Side-chain changes in a minibinder against a Thermorudis head-tail adaptor protein

The target was a head-tail adaptor protein from Thermorudis, possibly a single domain of it. The binding site comprised its N-terminal loop and nearby strands, which the 81-residue minibinder met mainly through three strands of its own.

Target sequence: MQLARLRPIELQRRVALERGSPYEPPETWVTERMLWADVIPLSVSGRAAYQQVAHSQATHVVRLRGRHAISLGQHRFRWRGQILAPVEPAVDPDGTGRWTTVTVELQGDS

Starting binder sequence: GVEVQPEMDDDNIALMVTYRVGGEIRYVEASIPKPRSYKDLYNKLMAKVREKVAGAGEEERERIIKEASEKLRKVLEELSQ

The predicted pose of the binder on its target:
């Protein structure tokens, strides 16, 4: 992993609020941890191929050192003031626990 | 708590120090080329920590600074072996 590509990224967790309304979800996001991350954009052809198979829009892969329990719908990343939302569960790409990758969709500003 | 996370490649080493002020997470980071004195990296990061916690209460500030210093020294000693 080249250091020049690494950036501090926020790992955020969804927190249910004590009170909600029928019109507003009772949730907020808190930063659980800061991590060094390599945020790798997918190519145009890779995004199209992913859309065909998974029926969701993926834009980037987030690569982290170590094991991270990142679950769909419960975690997201904040990167350069933008949100990267997981579209599938985190993967241990070589089975060793040295790396965690998460396929994500870049969403609007947060 | 205070966390120190190292990263490196063939040419450089970087550390990120994260901490909480009133429950809000904050961070500083710095990097240097290898092989350099880790004392310079320690001093640079401690200066950043002292600057960024200036708005916290005195007790919280002193606790964060002390813990950051201890954890930074430990990580840098491990890296120097």
């Amino acid at each position: 992993m080249q250091l020049a590509r690494l950036r501090p990224i926020e790992l955020q967790r969804r927190v249910a609020l004590e009170r909600g309304s029928p019109y507003e979800p009772p949730e907020t996001w808190v930063t659980e941890r800061m991590l060094w991350a390599d945020v790798i954009p997918l190519s145009v052809s890779g995004r199209a191929a992913y859309q065909q198979v998974a029926h969701s829009q993926a834009t980037h892969v987030v690569r982290l050192r170590g094991r991270h329990a990142i679950s769909l719908g419960q975690h997201r990343f904040r990167w350069r003031g933008q949100i990267l939302a997981p579209v599938e569960p985190a993967v241990d790409p070589d089975g060793t626990g040295r790396w965690t990758t998460v396929t994500v969709e870049l969403q609007g500003d947060s | 708590g205070v966390e120190v996370q190292p990263e490196m490649d063939d040419d450089n080493i970087a550390l990120m120090v994260t901490y909480r002020v009133g429950g809000e997470i904050r961070y500083v980071e710095a990097s240097i080329p290898k092989p350099r004195s880790y004392k310079d990296l320690y001093n640079k990061l401690m200066a950043k920590v002292r600057e960024k916690v200036a708005g916290a209460g005195e007790e919280e500030r002193e606790r964060i600074i002390k813990e950051a210093s201890e954890k930074l020294r430990k990580v840098l000693e491990e890296l120097s072996q």

All structures and outcomes were computed, so each verdict reflects a modelled interface and not an experiment. Initially, the binder's Glu3 and Glu7 formed salt bridges with the target's Arg33 and Arg65, while its second and third strands lay against target Leu3, Pro8, Met34 and Trp36. Each candidate was built from the running best and compared with it.

1. Q5L/L15I/M16L was expected to help and became the running best. In the binder's first strand, Leu5 gave up glutamine's hydrogen bond to the target's Met34 backbone, gained nonpolar contact with Leu35 and kept the backbone hydrogen bond to Trp36. In the second strand, Leu16 covered target Pro8, Met34, Leu35 and Trp36 as methionine had, and Ile15 remained peripheral. Added hydrophobic contact was a plausible cause, although no change was isolated.

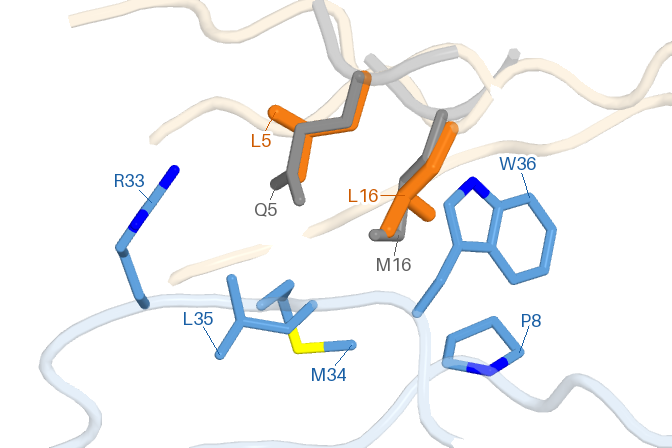
M16L and Q5L near target Pro8 and Arg33 to Trp36, with old side chains gray, new ones orange and target residues blue. These views use one predicted model apiece and draw its polar contacts as dashes; a bond that most other predictions lack is treated as absent in the text.

2. N12L/E24K/Y27W was predicted to hurt and was discarded. Binder Leu12, in the second strand, lay against target Met1, Gln2 and Leu3, where asparagine had only grazed Leu3. In the third strand, Trp27 kept tyrosine's contact with target Met34 but lost Pro8, and position 24 had no steady contact with either charge. With contacts both gained and lost elsewhere too, the cause was unclear.

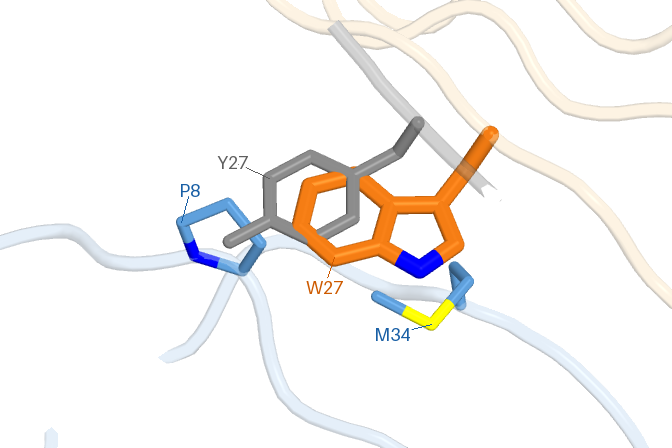
Y27W beside target Pro8 and Met34.

3. The expected effect of N12L/Y27W/P35S was to help, and all three changes were carried forward. Binder Leu12 again covered the target's first three residues, and Trp27 now touched Glu10 as well as Met34. Position 35, in a binder loop, stayed off the interface. The contrast with candidate 2 implied that E24K was harmful, P35S useful, or both, presumably through indirect effects.

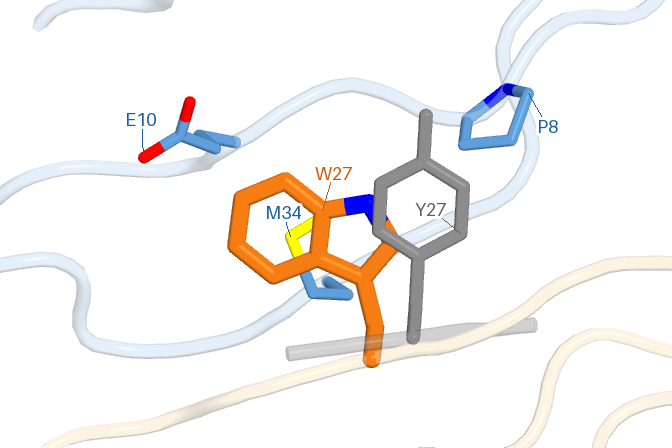
Y27W with target Pro8, Glu10 and Met34.

4. T18S/L41Q/R73K was expected to hurt greatly and was dropped. Ser18, in the binder's second strand, still touched target Met34, and helix positions 41 and 73 made no steady contact before or after. The binder shifted, however: Leu5 lost its backbone hydrogen bond to target Trp36, Glu3 took one up, and Glu7 left Leu6 and Trp36. This suggested that the first strand had slid along the target.

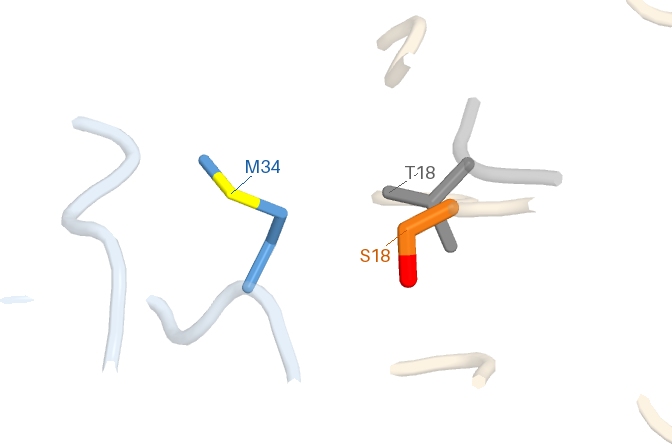
T18S next to target Met34.

5. With D9V/L12F/R20Y, the prediction was that the changes would hurt, and they were not kept. In the binder's loop, Val9 touched target Met1 but gave up aspartate's contact with Leu3 and hydrogen bond to the Ala4 backbone. Phe12 retained only Leu3, which binder Ala14 lost. Tyr20 preserved arginine's hydrogen bond to the target's Glu32 backbone, so a looser hold on the N-terminal loop seemed the likelier cause.

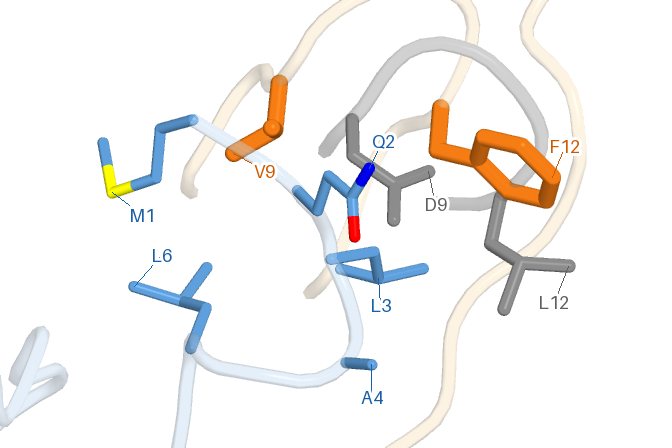
D9V and L12F beside target Met1, Gln2, Leu3, Ala4 and Leu6.

6. P6M/E7W/D9W was rejected, being expected to hurt severely. Binder Trp7 spread across target Leu6, Trp36, Ala37, Asp38, Arg65 and Trp99, but could not form glutamate's salt bridge. Trp9 lost aspartate's hold on Leu3 and Ala4, and position 6 still only brushed Trp36. A broader aromatic surface apparently did not compensate for the lost polar interactions.

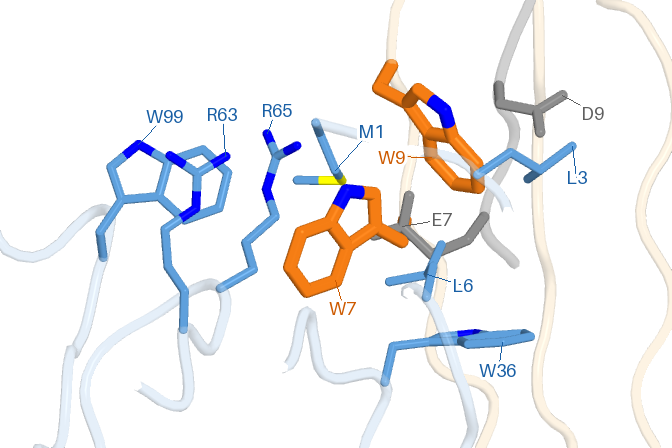
E7W and D9W with target residues including Leu3, Trp36, Arg65 and Trp99.

7. E7R/I15E/L16I was also predicted to hurt badly and was set aside. The binder could not be placed reliably, so its new contacts were unknown. Arg7 put a positive charge where glutamate had paired with target Arg65, making repulsion plausible. A charge at position 15 or a branched isoleucine at 16 could also have disturbed the second strand.

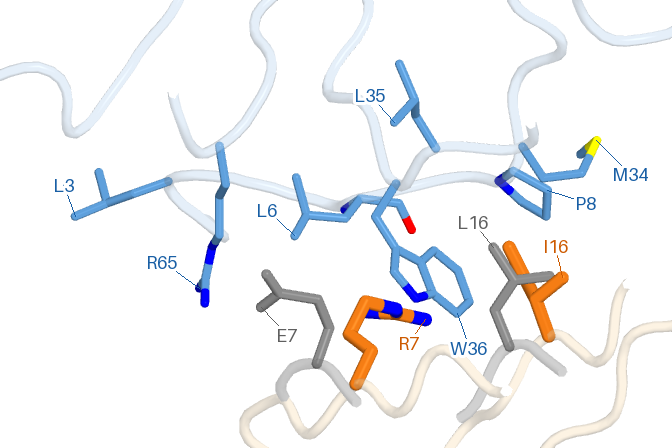
L16I and E7R near target Pro8, Met34, Trp36 and Arg65.

8. L5T/M8Q, expected to hurt, left the running best unchanged. Binder Thr5 kept the backbone hydrogen bond to target Trp36 and also leaned against that residue, while Gln8 was as marginal to the interface as methionine had been. Binder Glu3 lost its salt bridge with target Arg33, which may have accounted for the decline.

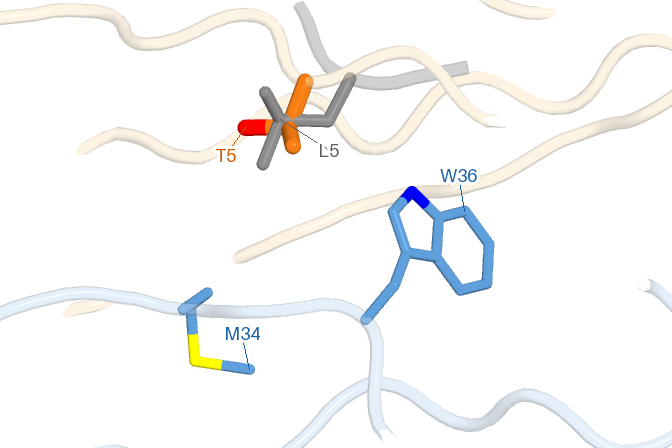
L5T beside target Met34 and Trp36.

9. W27V/S31I was expected to hurt substantially and was not retained. In the binder's third strand, the smaller Val27 touched target Pro8 and Met34 but no longer reached Glu10. Ile31 met Trp36 but lacked the hydroxyl of serine, which had been hydrogen-bonded to the Met1 backbone. The salt bridge from binder Glu3 also disappeared, leaving several possible causes.

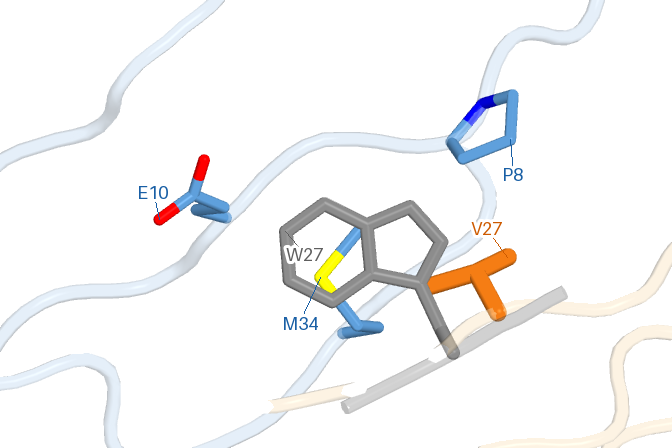
W27V with target Pro8, Glu10 and Met34.

10. For E3K/L16I/S31A, the expectation was again that the changes would hurt greatly, and none was kept. Binder Lys3, now sharing the charge of target Arg33, made no steady contact. Ile16 lost Leu35 from the patch that leucine had covered, and Ala31 lost the hydrogen bond to Met1. Each change removed an interaction, so their shares could not be separated.

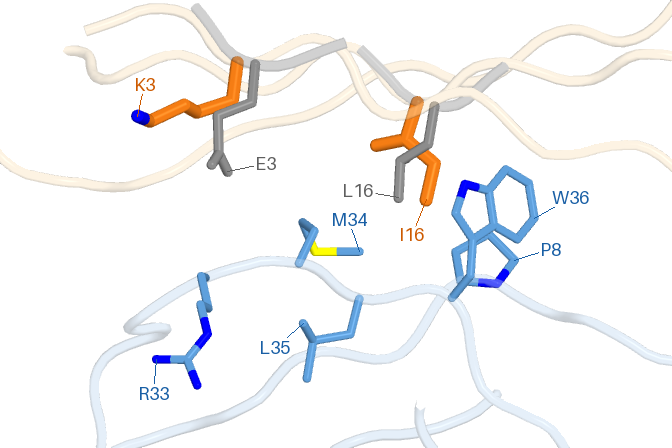
L16I and E3K near target Pro8 and Arg33 to Trp36.

11. E3Y/R20H was predicted to hurt severely and was discarded. No dependable binding arrangement emerged. Tyrosine removed the binder charge that had paired with target Arg33, and histidine shortened the side chain that had reached the Glu32 backbone. Together they may have loosened this end of the interface.

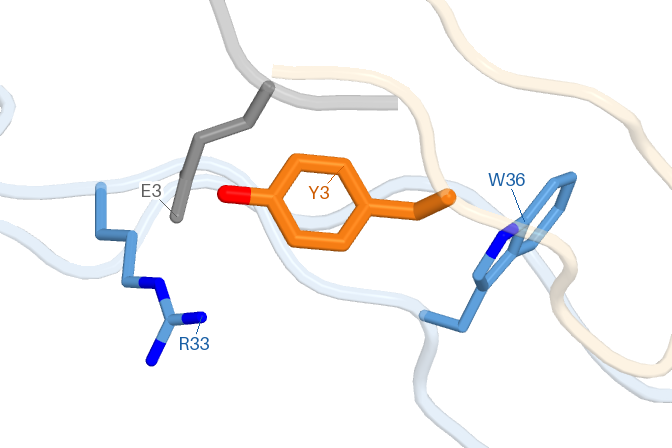
E3Y laid onto the earlier design's pose, with target Arg33 and Trp36.

12. L41Q/R73K was expected to help and became the running best. Neither binder helix position had steady contact with the target before or after, so the contacts did not explain the gain. Candidate 4 had differed from this one only by T18S, which tied its large decline to that change. Threonine's extra methyl group may have supported the strand or its fit against target Met34.

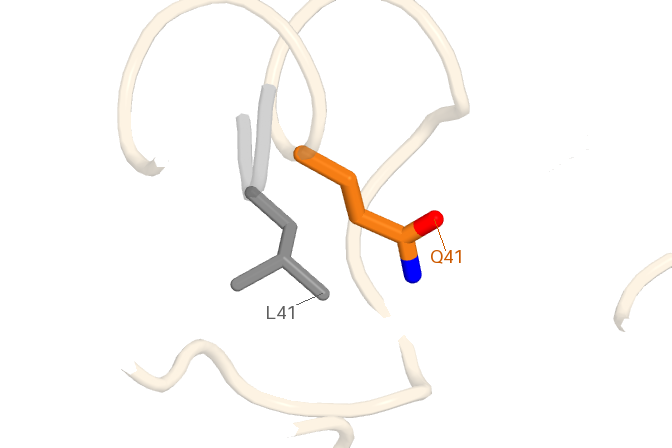
L41Q, with the old binder laid onto the new pose and no target residue close enough to be drawn.

13. E3Y/L5I/R20L was expected to hurt considerably and was dropped. Binder Tyr3 made no steady contact in place of the salt bridge to target Arg33. Ile5 kept the backbone hydrogen bond to Trp36 but lost Leu35. Leu20 was off the interface, although Arg20 had by then only skimmed target Thr31 and Glu32, so the first-strand losses seemed more important.

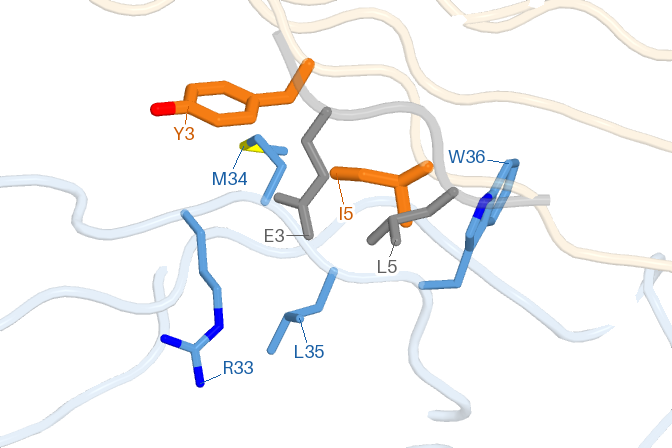
L5I and E3Y beside target Arg33 to Trp36.

14. L5M/E7P/R20E, predicted to hurt heavily, was not adopted. The modelled binder had no reliable position on the target. Proline at 7 removed the partner of target Arg65 and, lacking a backbone NH, could have disrupted the first strand. Glu20 may also have been repelled by target Glu32, while the role of Met5 was unresolved.

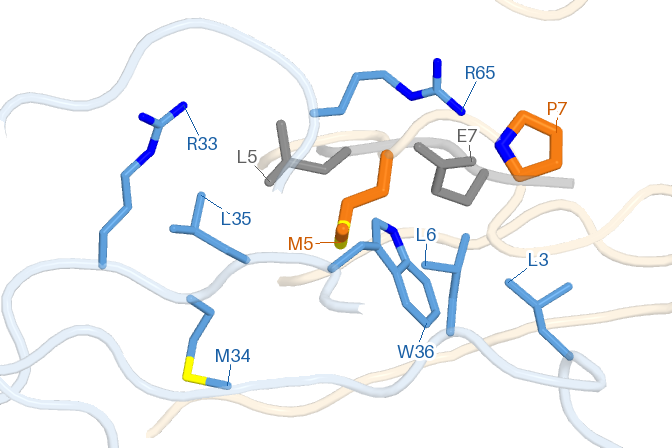
L5M and E7P laid onto the earlier design's pose, near target Leu6, Leu35, Trp36 and Arg65.

15. E3Y/L5K/I15A was likewise expected to hurt greatly and was rejected. The binder's placement was too uncertain to assign contacts. Besides removing the partner of target Arg33, the changes put a charged lysine where leucine had met Leu35, probably a poor match. Binder position 15 had only brushed Trp36, so any effect of alanine was likely indirect.

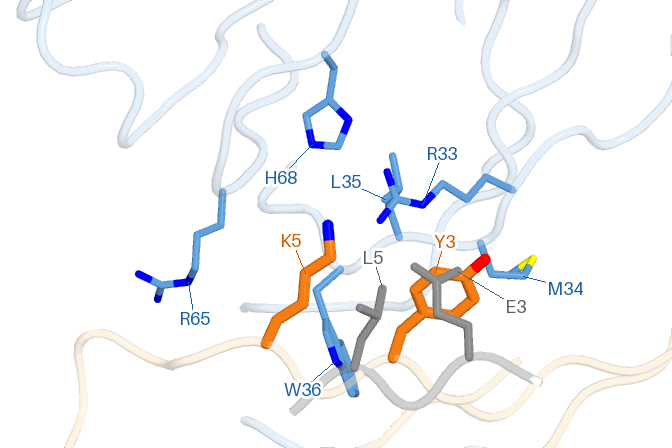
L5K and E3Y laid onto the earlier design's pose, near target Arg33, Leu35, Trp36 and Arg65.

16. L5Y/D9V/L12V was predicted to hurt badly and was not carried forward. Binder Tyr5 preserved leucine's contacts, but Val9 lost the hydrogen bond to target Ala4 and the shorter Val12 lost Met1 and Gln2. The binder's Glu3, Ala14 and Leu16 also parted from target Arg33, Leu3 and Met34, respectively. As in candidate 5, weaker anchoring of the N-terminal loop may have contributed.

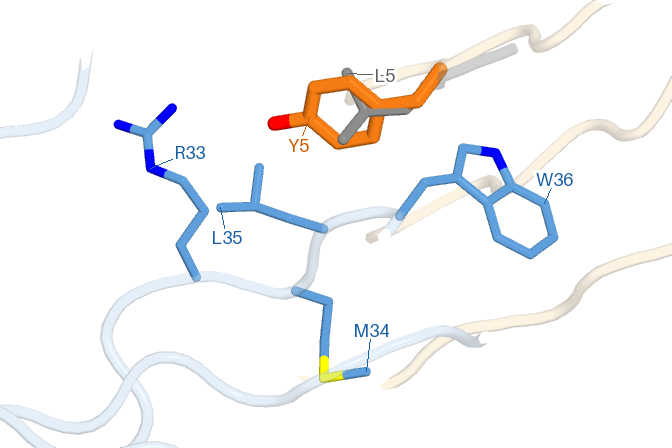
L5Y beside target Arg33 to Trp36.

Candidate 12 was the best overall, carrying Q5L/N12L/L15I/M16L/Y27W/P35S/L41Q/R73K. Its interface was predicted with confidence, and the combined changes were expected to help greatly relative to the start.

Final binder sequence: GVEVLPEMDDDLIAILVTYRVGGEIRWVEASIPKSRSYKDQYNKLMAKVREKVAGAGEEERERIIKEASEKLKKVLEELSQ

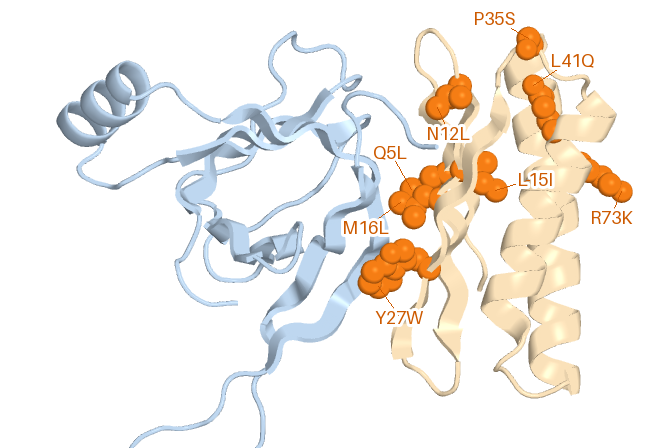
The final complex, with the target pale blue, the binder pale orange and side chains that differ from the start as orange spheres.

The predictions favored a binder with a hydrophobic center flanked by acidic residues. In the center, binder Leu5 met target Leu35 and hydrogen-bonded to Trp36 through its backbone, Leu16 covered Pro8 and Met34 to Trp36, and Thr18 and a large aromatic at 27 rested against Met34. On the flanks, binder Glu3 and Glu7 paired with target Arg33 and Arg65. The target's N-terminal loop was best served by leucine at binder position 12, with Asp9 and Ser31 hydrogen-bonding to its backbone.

The predictions argued against removing or reversing either glutamate's charge, replacing Asp9 or Ser31 with nonpolar residues, and substituting Leu5, Leu12 or Leu16, although these changes were only tested in combinations. The most direct evidence favored keeping threonine over serine at position 18.